Edits to a nanobody against a cyclophilin-like protein

A loop tryptophan marks the site studied here, an aromatic patch bordered by charged residues on a cyclophilin-like domain-containing protein from Limosilactobacillus fermentum. All structures and binding changes were computed, and none was measured in the laboratory.

Target sequence: MKLEFNGHQYQVSLTDNATVKDIVANLPLKLTLKRYDDHEFPGELPFTPQKSEGTSTIKTGHLYYWDGWNSFVLNYKDMNIALYKVIELGVVDQPDELTRVLTEGSDTIPVTLTN

Starting nanobody: QVQLVESGGGLVQAGGSLRLSCAASGSIFKIILMGWYRQAPGKERELVAAIVSQDSIYYADSVKGRFTISRDNAKNTVYLQMNSLKPEDTAVYYCNFEILLRRGGERERGDYWGKGTPVTVSS

Predicted starting complex, target first:
């Protein structure tokens, strides 16, 4: 999967689960993501994917699905989210560059996801 | 315009039981987390219990096996059943909800707090 925004492009190594399969079946996607809590960029999906096993350990440069807002999430800080569970979707090929770009950039980003 | 209202506090003898309730009112899309904190005089506020779902519950070590948290999503209400109460459980108890709001297409996510309900456990 390819992630693209504001002239930046990233290859995504996908996790093997039912949630990812549903997202891939709905590509291409255009999403508006908004910075939240200075560690992530969530944006709501236009469909509801199947749930898979979740994790409370989130990692820099990994992509997640959160059922709370039905959201696709770009994450740029390592965190433990304790009682919350998110479903891992994959990891970008340049997590440190993505982190820098997201940290220094706008609070709202238009994102395109493609095969 | 979200309001949280606690009830069920009071005075009880050691070994006794109380059931706290906290209900949220207002324009709410979804309540993600419901929790209970407590603050004794001269101490910092501490997390007592929190619930996201039946499979995602936290208890502080000091209350495990004595306290039970539960939620009723139809009533936007959290409960704390407190059994085998000790004088050390004396505090003001606060409910805390993480709530998602949707207003005119805008989405908000925030923490909301009740005003607190005092619990006194006498020896």
């Amino acid at each position: 999967m390819k992630l693209e925004f504001n002239g930046h492009q990233y290859q995504v190594s996908l996790t093997d689960n039912a949630t990812v399969k549903d997202i891939v079946a709905n590509l291409p996607l255009k999403l508006t993501l908004k910075r939240y809590d200075d560690h992530e960029f969530p944006g709501e999906l236009p469909f509801t994917p199947q749930k898979s096993e979740g994790t409370s350990t989130i990692k820099t440069g990994h992509l997640y699905y959160w059922d709370g807002w039905n959201s696709f999430v770009l994450n740029y800080k390592d965190m433990n989210i304790a009682l919350y569970k998110v479903i891992e979707l994959g990891v970008v090929d340049q997590p440190d560059e993505l982190t820098r770009v997201l940290t220094e950039g706008s609070d709202t980003i238009p994102v395109t996801l493609t095969n | 315009q979200v309001q949280l209202v606690e009830s069920g506090g009071g005075l009880v003898q050691a070994g006794g039981s109380l059931r706290l309730s906290c209900a949220a009112s207002g324009s709410i899309f979804k309540i993600i987390l419901m929790g209970w904190y407590r603050q004794a005089p001269g101490k910092e506020r501490e997390l007592v219990a929190a619930i996201v779902s039946q499979d995602s519950i936290y208890y502080a070590d000091s209350v495990k096996g004595r306290f039970t948290i539960s939620r009723d999503n139809a009533k936007n209400t959290v409960y704390l059943q407190m059994n085998s109460l000790k004088p050390e459980d004396t505090a003001v108890y606060y409910c805390n909800f993480e709530i998602l709001l949707r207003r005119g297409g805008e989405r908000e996510r925030g923490d909301y707090w009740g005003k607190g309900t005092p619990v006194t456990v006498s020896s």

Numbering is sequential along each chain. All edits were to the nanobody, whose starting sequence served as the first running best.

The first mutant was K30F+S56T+Y58T. Lys30 in CDR1 grazed target Asp67 and Gly68, while in CDR2 Ser56 hydrogen-bonded to the backbone of target Leu83 and Tyr58 rested against that leucine. The mutant seemed, in the prediction, to bind less strongly than the running best. No reliable pose emerged to explain why.

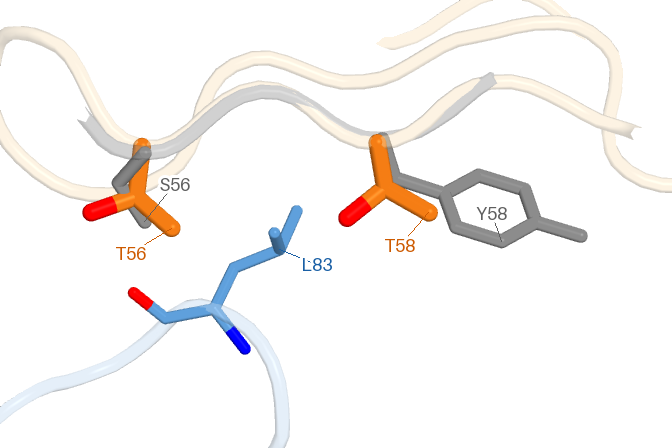
S56T+Y58T overlaid on the earlier pose near target Leu83, with old side chains gray, new ones orange and target residues blue. In every panel, a dashed line is a polar contact in that particular model; the text goes by what most predictions agree on, which may be fewer bonds.

K30R+E98T+R109P changed Lys30 and two CDR3 residues: Glu98 hydrogen-bonded to target Tyr84, and Arg109 both hydrogen-bonded to and lay against target Tyr36. With these edits in place, predicted binding was weaker. The pose was uncertain, but losing those bonds may have contributed.

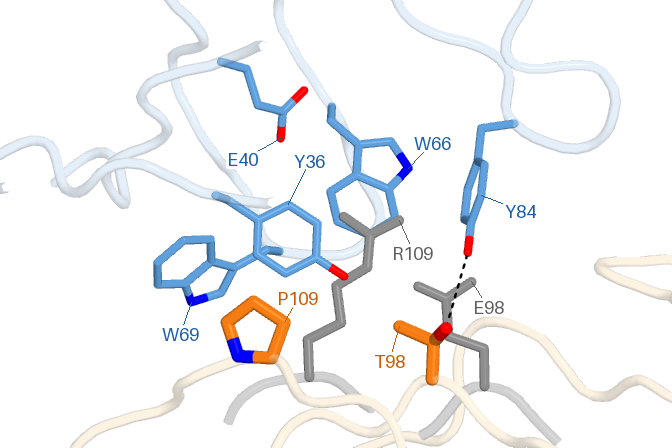
R109P+E98T with target Tyr36, Trp66, Trp69 and Tyr84.

F29Y+E98R+L100R replaced Glu98 along with Phe29 in CDR1, which touched target Trp69, and Leu100 in CDR3, which covered target Trp66, Gly68 and Trp69. When these edits were introduced, modelled binding was greatly weakened. No dependable pose resulted; a charged side chain at 100 plausibly suited the tryptophan surface poorly.

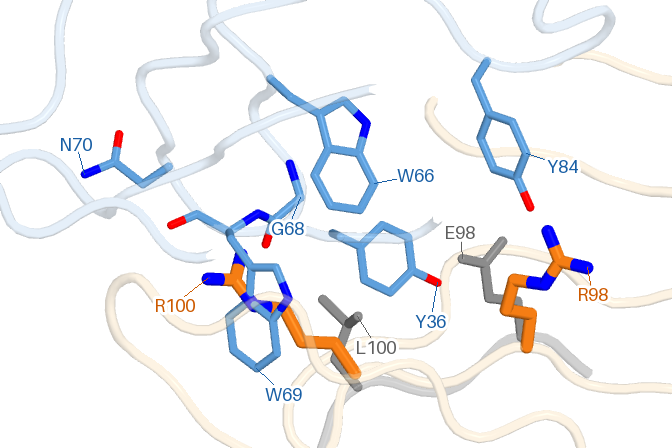
L100R+E98R overlaid on the earlier pose near target Trp66, Trp69 and Tyr84.

V52M+L100Q altered Leu100 and Val52, a CDR2 residue set against target Leu83 and Tyr84. This pair was predicted to worsen binding sharply. The placement was unresolved, though either the longer methionine or the polar glutamine could have disturbed nonpolar packing.

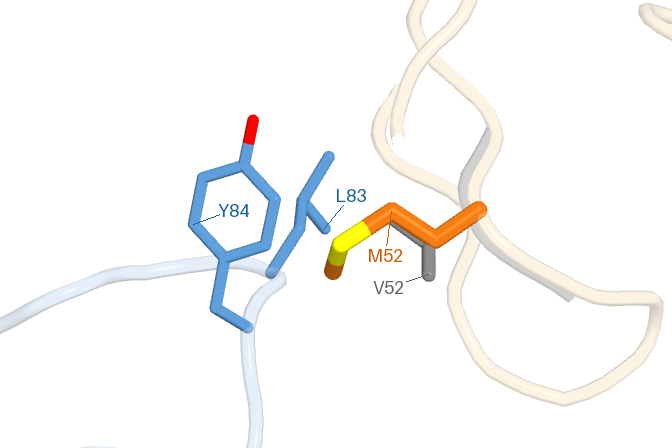
V52M overlaid on the earlier pose beside target Leu83 and Tyr84.

L33I+S56D+R109N changed Leu33 in CDR1, Ser56 and Arg109, which met target Tyr84, Leu83 and Tyr36, respectively. The computed outcome was negative for binding. Asparagine may have been too short to reach Tyr36, but there was no trustworthy pose to check.

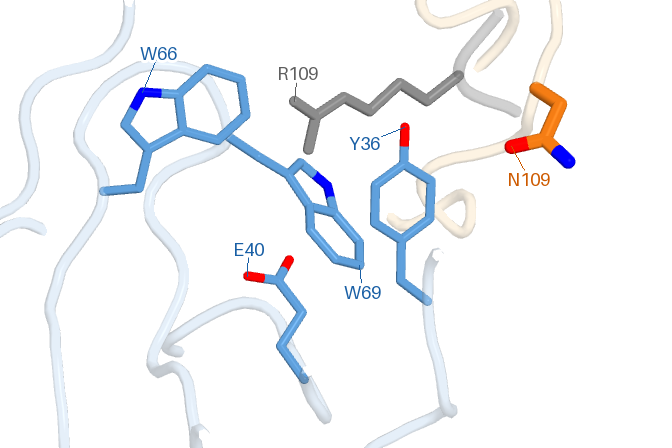
R109N with target Tyr36, Glu40, Trp66 and Trp69.

S53Y+Y58K lay in CDR2, where Ser53 had no steady target contact and Tyr58 touched target Leu83. Carrying these edits, the nanobody was expected to attach more firmly, and it became the running best. Tyr53 hydrogen-bonded to target Trp66 and Asp67 and packed against Asp67 and Tyr84, while Lys58 kept the Leu83 contact. Binder Gln54 gained hydrogen bonds to target Asp67 and the Lys85 backbone, and also leaned on Lys85. The tyrosine probably bridged a gap that serine could not, although neither edit was tested alone.

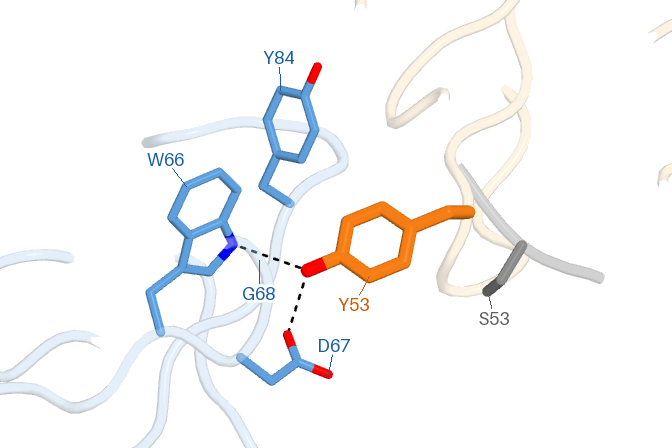
S53Y with target Trp66, Asp67, Gly68 and Tyr84.

S56Y+L101W+E108K came next. Ser56 now packed against target Leu83 as well as bonding to its backbone, while Leu101 and Glu108 in CDR3 only brushed target Trp69. The mutant appeared in the model to bind far less strongly than the running best. Its pose was unreliable, leaving the cause open.

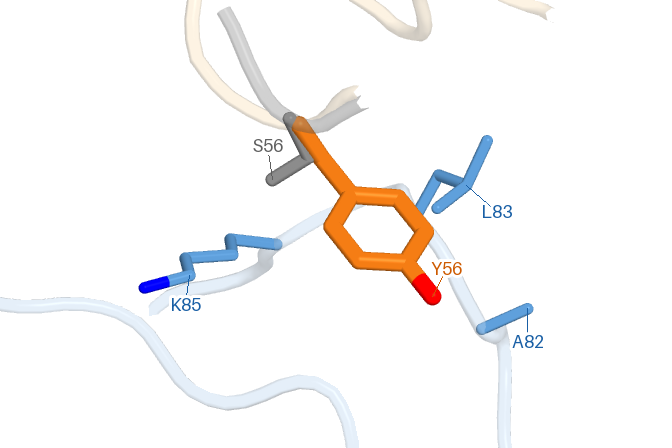
S56Y overlaid on the earlier pose near target Ala82, Leu83 and Lys85.

R107P+E108K replaced Glu108 and its CDR3 neighbour Arg107, which lay against target Trp69. With both in place, predicted binding was much weaker. No pose was convincing; proline may have removed that packing or distorted the loop.

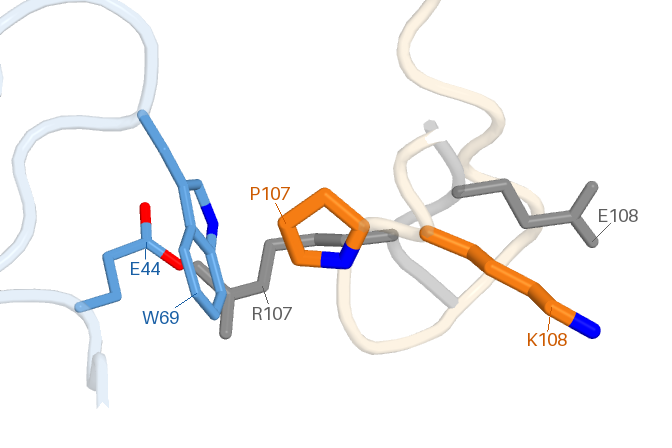
R107P+E108K with target Glu44 and Trp69.

L33Y+L101D exchanged the leucine on target Tyr84 and the one skimming target Trp69. When the pair entered the running best, computed binding fell steeply. Crowding at 33 or the added charge at 101 were possible causes, but the geometry was uncertain.

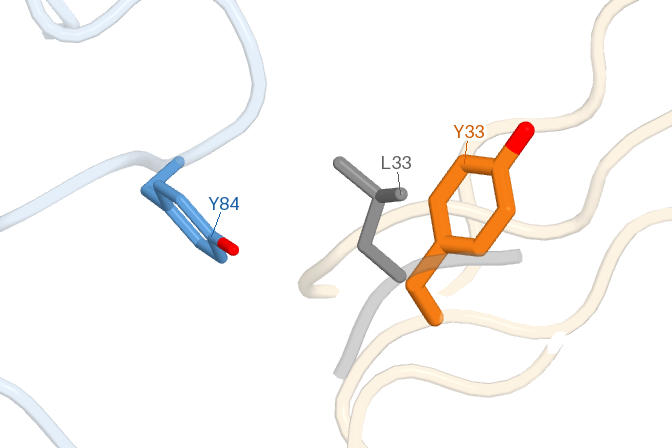
L33Y beside target Tyr84.

L33I+L101W+E108K altered the same two leucines and Glu108, also at the edge of target Trp69. This combination was predicted to worsen binding greatly. Without a settled pose, contacts offered no explanation.

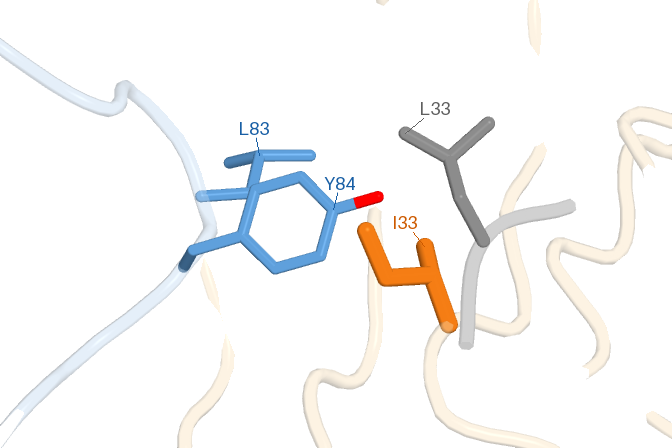
L33I with target Leu83 and Tyr84.

S56Y+E108K changed the serine bonded to target Leu83 and the glutamate near target Trp69. The computed outcome was strongly negative, with no reliable pose. L101W was therefore not needed for a large loss in this background.

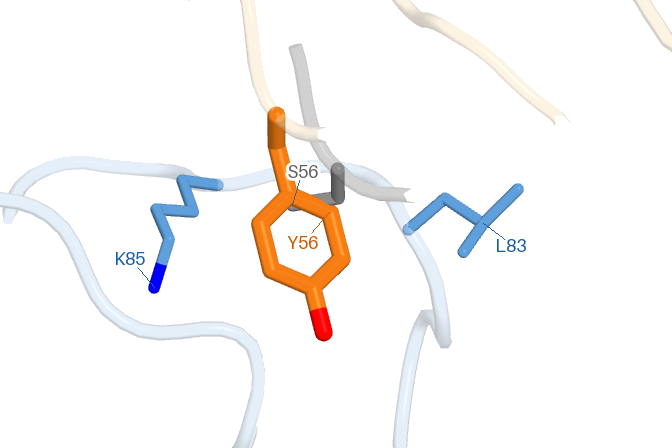
S56Y with target Leu83 and Lys85.

S56N+L101M made milder substitutions at the serine on target Leu83 and the leucine near target Trp69. Carrying them, the nanobody was expected to attach less firmly. Asn56 kept the backbone hydrogen bond but lost the packing, and Met101 stayed peripheral. Binder Gln54 also stopped leaning on target Lys85, and these losses apparently outweighed a bond regained between binder Arg109 and target Tyr36.

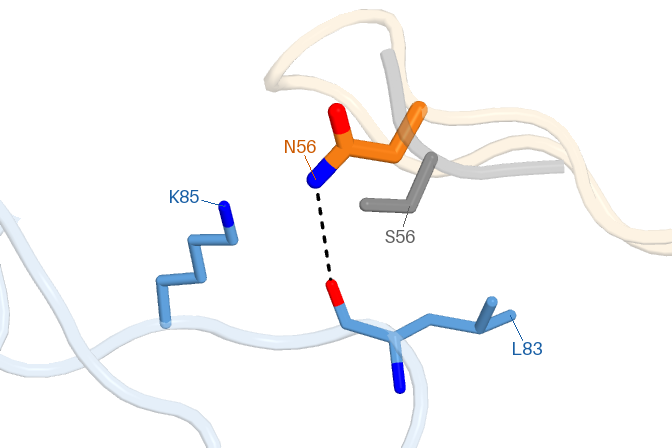
S56N with target Leu83 and Lys85.

I32Y+L33Q lay in CDR1, where Ile32 touched target Trp66 and Tyr84 and Leu33 touched Tyr84. The mutant seemed, by prediction, to bind far less strongly. No clear pose formed; these aromatic rings may favor compact nonpolar partners.

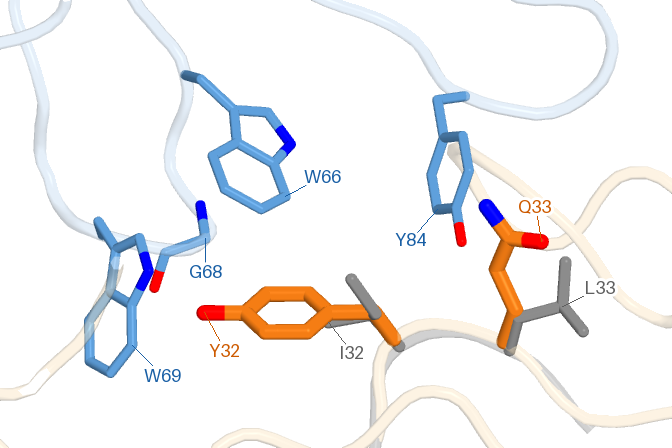
I32Y+L33Q overlaid on the earlier pose near target Trp66, Trp69 and Tyr84.

Y53S+L100W removed the tyrosine bonded to target Trp66 and Asp67 and enlarged the residue covering target Trp66, Gly68 and Trp69. With these edits in place, modelled binding was much weaker. The pose was doubtful, but lost hydrogen bonds and crowding at 100 were both plausible.

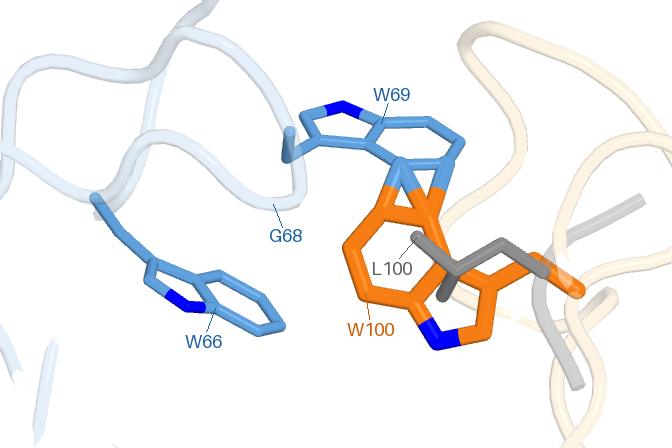
L100W with target Trp66, Gly68 and Trp69.

L33I+V52S changed two residues on target Tyr84, of which Val52 also met target Leu83. When they were introduced, predicted binding improved, and both were carried forward with S53Y+Y58K. Ile33 reached both target residues, while Ser52 stayed against Leu83 and hydrogen-bonded to its backbone. Binder Arg109 gained packing on target Trp66 and a hydrogen bond to Tyr84. Binder Gln54 shifted its packing from target Lys85 to Tyr84 and lost its Asp67 bond, and binder Lys58 left Leu83. The small serine may have let the loops settle differently, though its effect was not isolated.

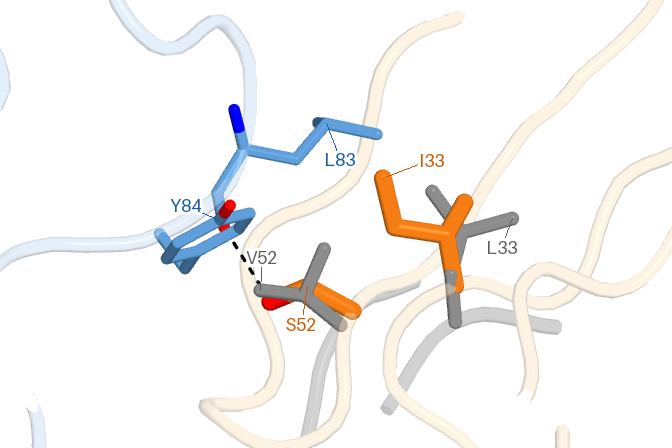
V52S+L33I with target Leu83 and Tyr84.

S56Y+L101W+E108K was then applied to this running best, in which Ser56 touched target Leu83 without a hydrogen bond, and Leu101 and Glu108 grazed target Trp69. The trio was predicted to improve binding and was kept. Tyr56 spread across target Leu83, Tyr84 and Lys85, whereas Trp101 and Lys108 stayed marginal. Binder Lys30 gained a hydrogen bond to the target Asp67 backbone, and binder Glu106 a salt bridge to target Lys34. The same edits had fared far worse before L33I+V52S; perhaps Ser52, by taking over the Leu83 backbone bond, freed position 56 for a ring.

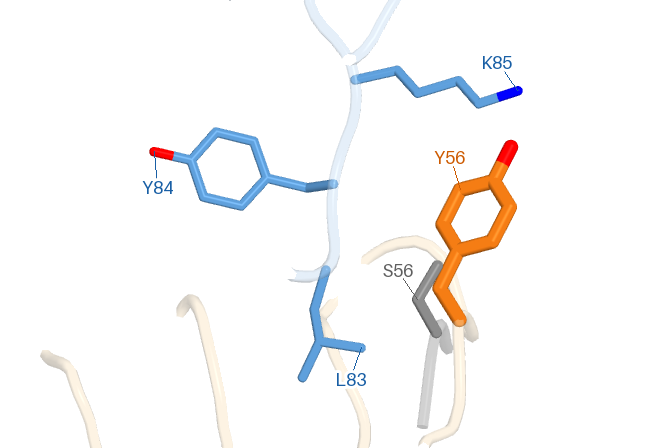
S56Y with target Leu83, Tyr84 and Lys85.

Y56R+R107G replaced that tyrosine and Arg107, which now formed a salt bridge with target Glu44 while resting on Trp69. The computed outcome was negative for binding. Arg56 kept the tyrosine's contacts but brought positive charge close to target Lys85, and Gly107 lost the salt bridge and most contact with Trp69. Either change could account for the decline.

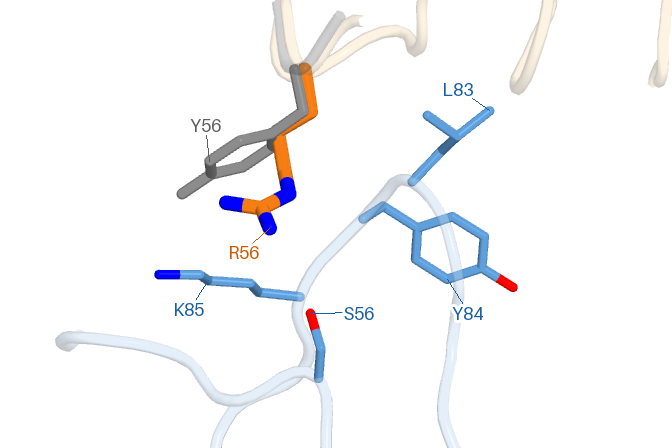
Y56R with the target's Ser56, Leu83, Tyr84 and Lys85.

I57E+R107G paired the same arginine edit with a change at Ile57 in CDR2, which scarcely met target Leu83. Carrying both, the nanobody was expected to attach less firmly. Glu57 remained peripheral and Gly107 again gave up the arginine's contacts, making R107G the likelier cause.

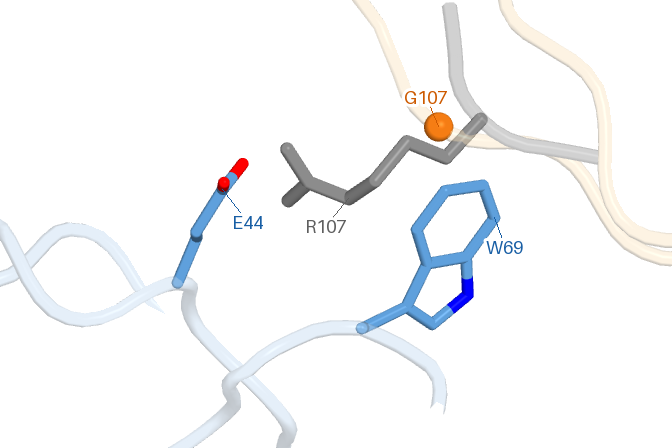
R107G with target Glu44 and Trp69.

The best design overall carried L33I+V52S+S53Y+S56Y+Y58K+L101W+E108K. It was predicted to bind far better than the starting nanobody, with a confidently modelled interface.

Final sequence: QVQLVESGGGLVQAGGSLRLSCAASGSIFKIIIMGWYRQAPGKERELVAAISYQDYIKYADSVKGRFTISRDNAKNTVYLQMNSLKPEDTAVYYCNFEILWRRGGERKRGDYWGKGTPVTVSS

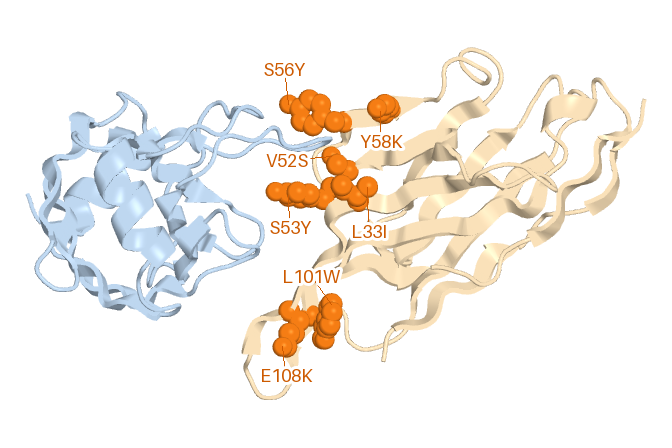
The final complex, with the target pale blue, the binder pale orange and side chains differing from the start as orange spheres.

The predictions favored a binder that covered target Trp66, Trp69, Leu83 and Tyr84 with nonpolar side chains: Phe29, Ile32, Ile33 and Leu100. In CDR2 they favored a small hydrogen-bonding residue at 52 for the target Leu83 backbone, a tyrosine at 53 for target Trp66 and Asp67, and Gln54 for the target Lys85 backbone. Tyrosine at 56 was favored only once Ile33 and Ser52 were present. Long charged residues completed the rim, with binder Glu106 and Arg107 pairing with target Lys34 and Glu44, binder Lys30 reaching the target Asp67 backbone, and binder Arg109 lying among target Tyr36, Trp66 and Tyr84. Because edits always came in groups, individual preferences remain inferences, but the predictions argued against bulky or polar replacements at binder positions 32, 33 and 100, positive charge beside target Lys85, and removal of the binder's arginines at 107 and 109.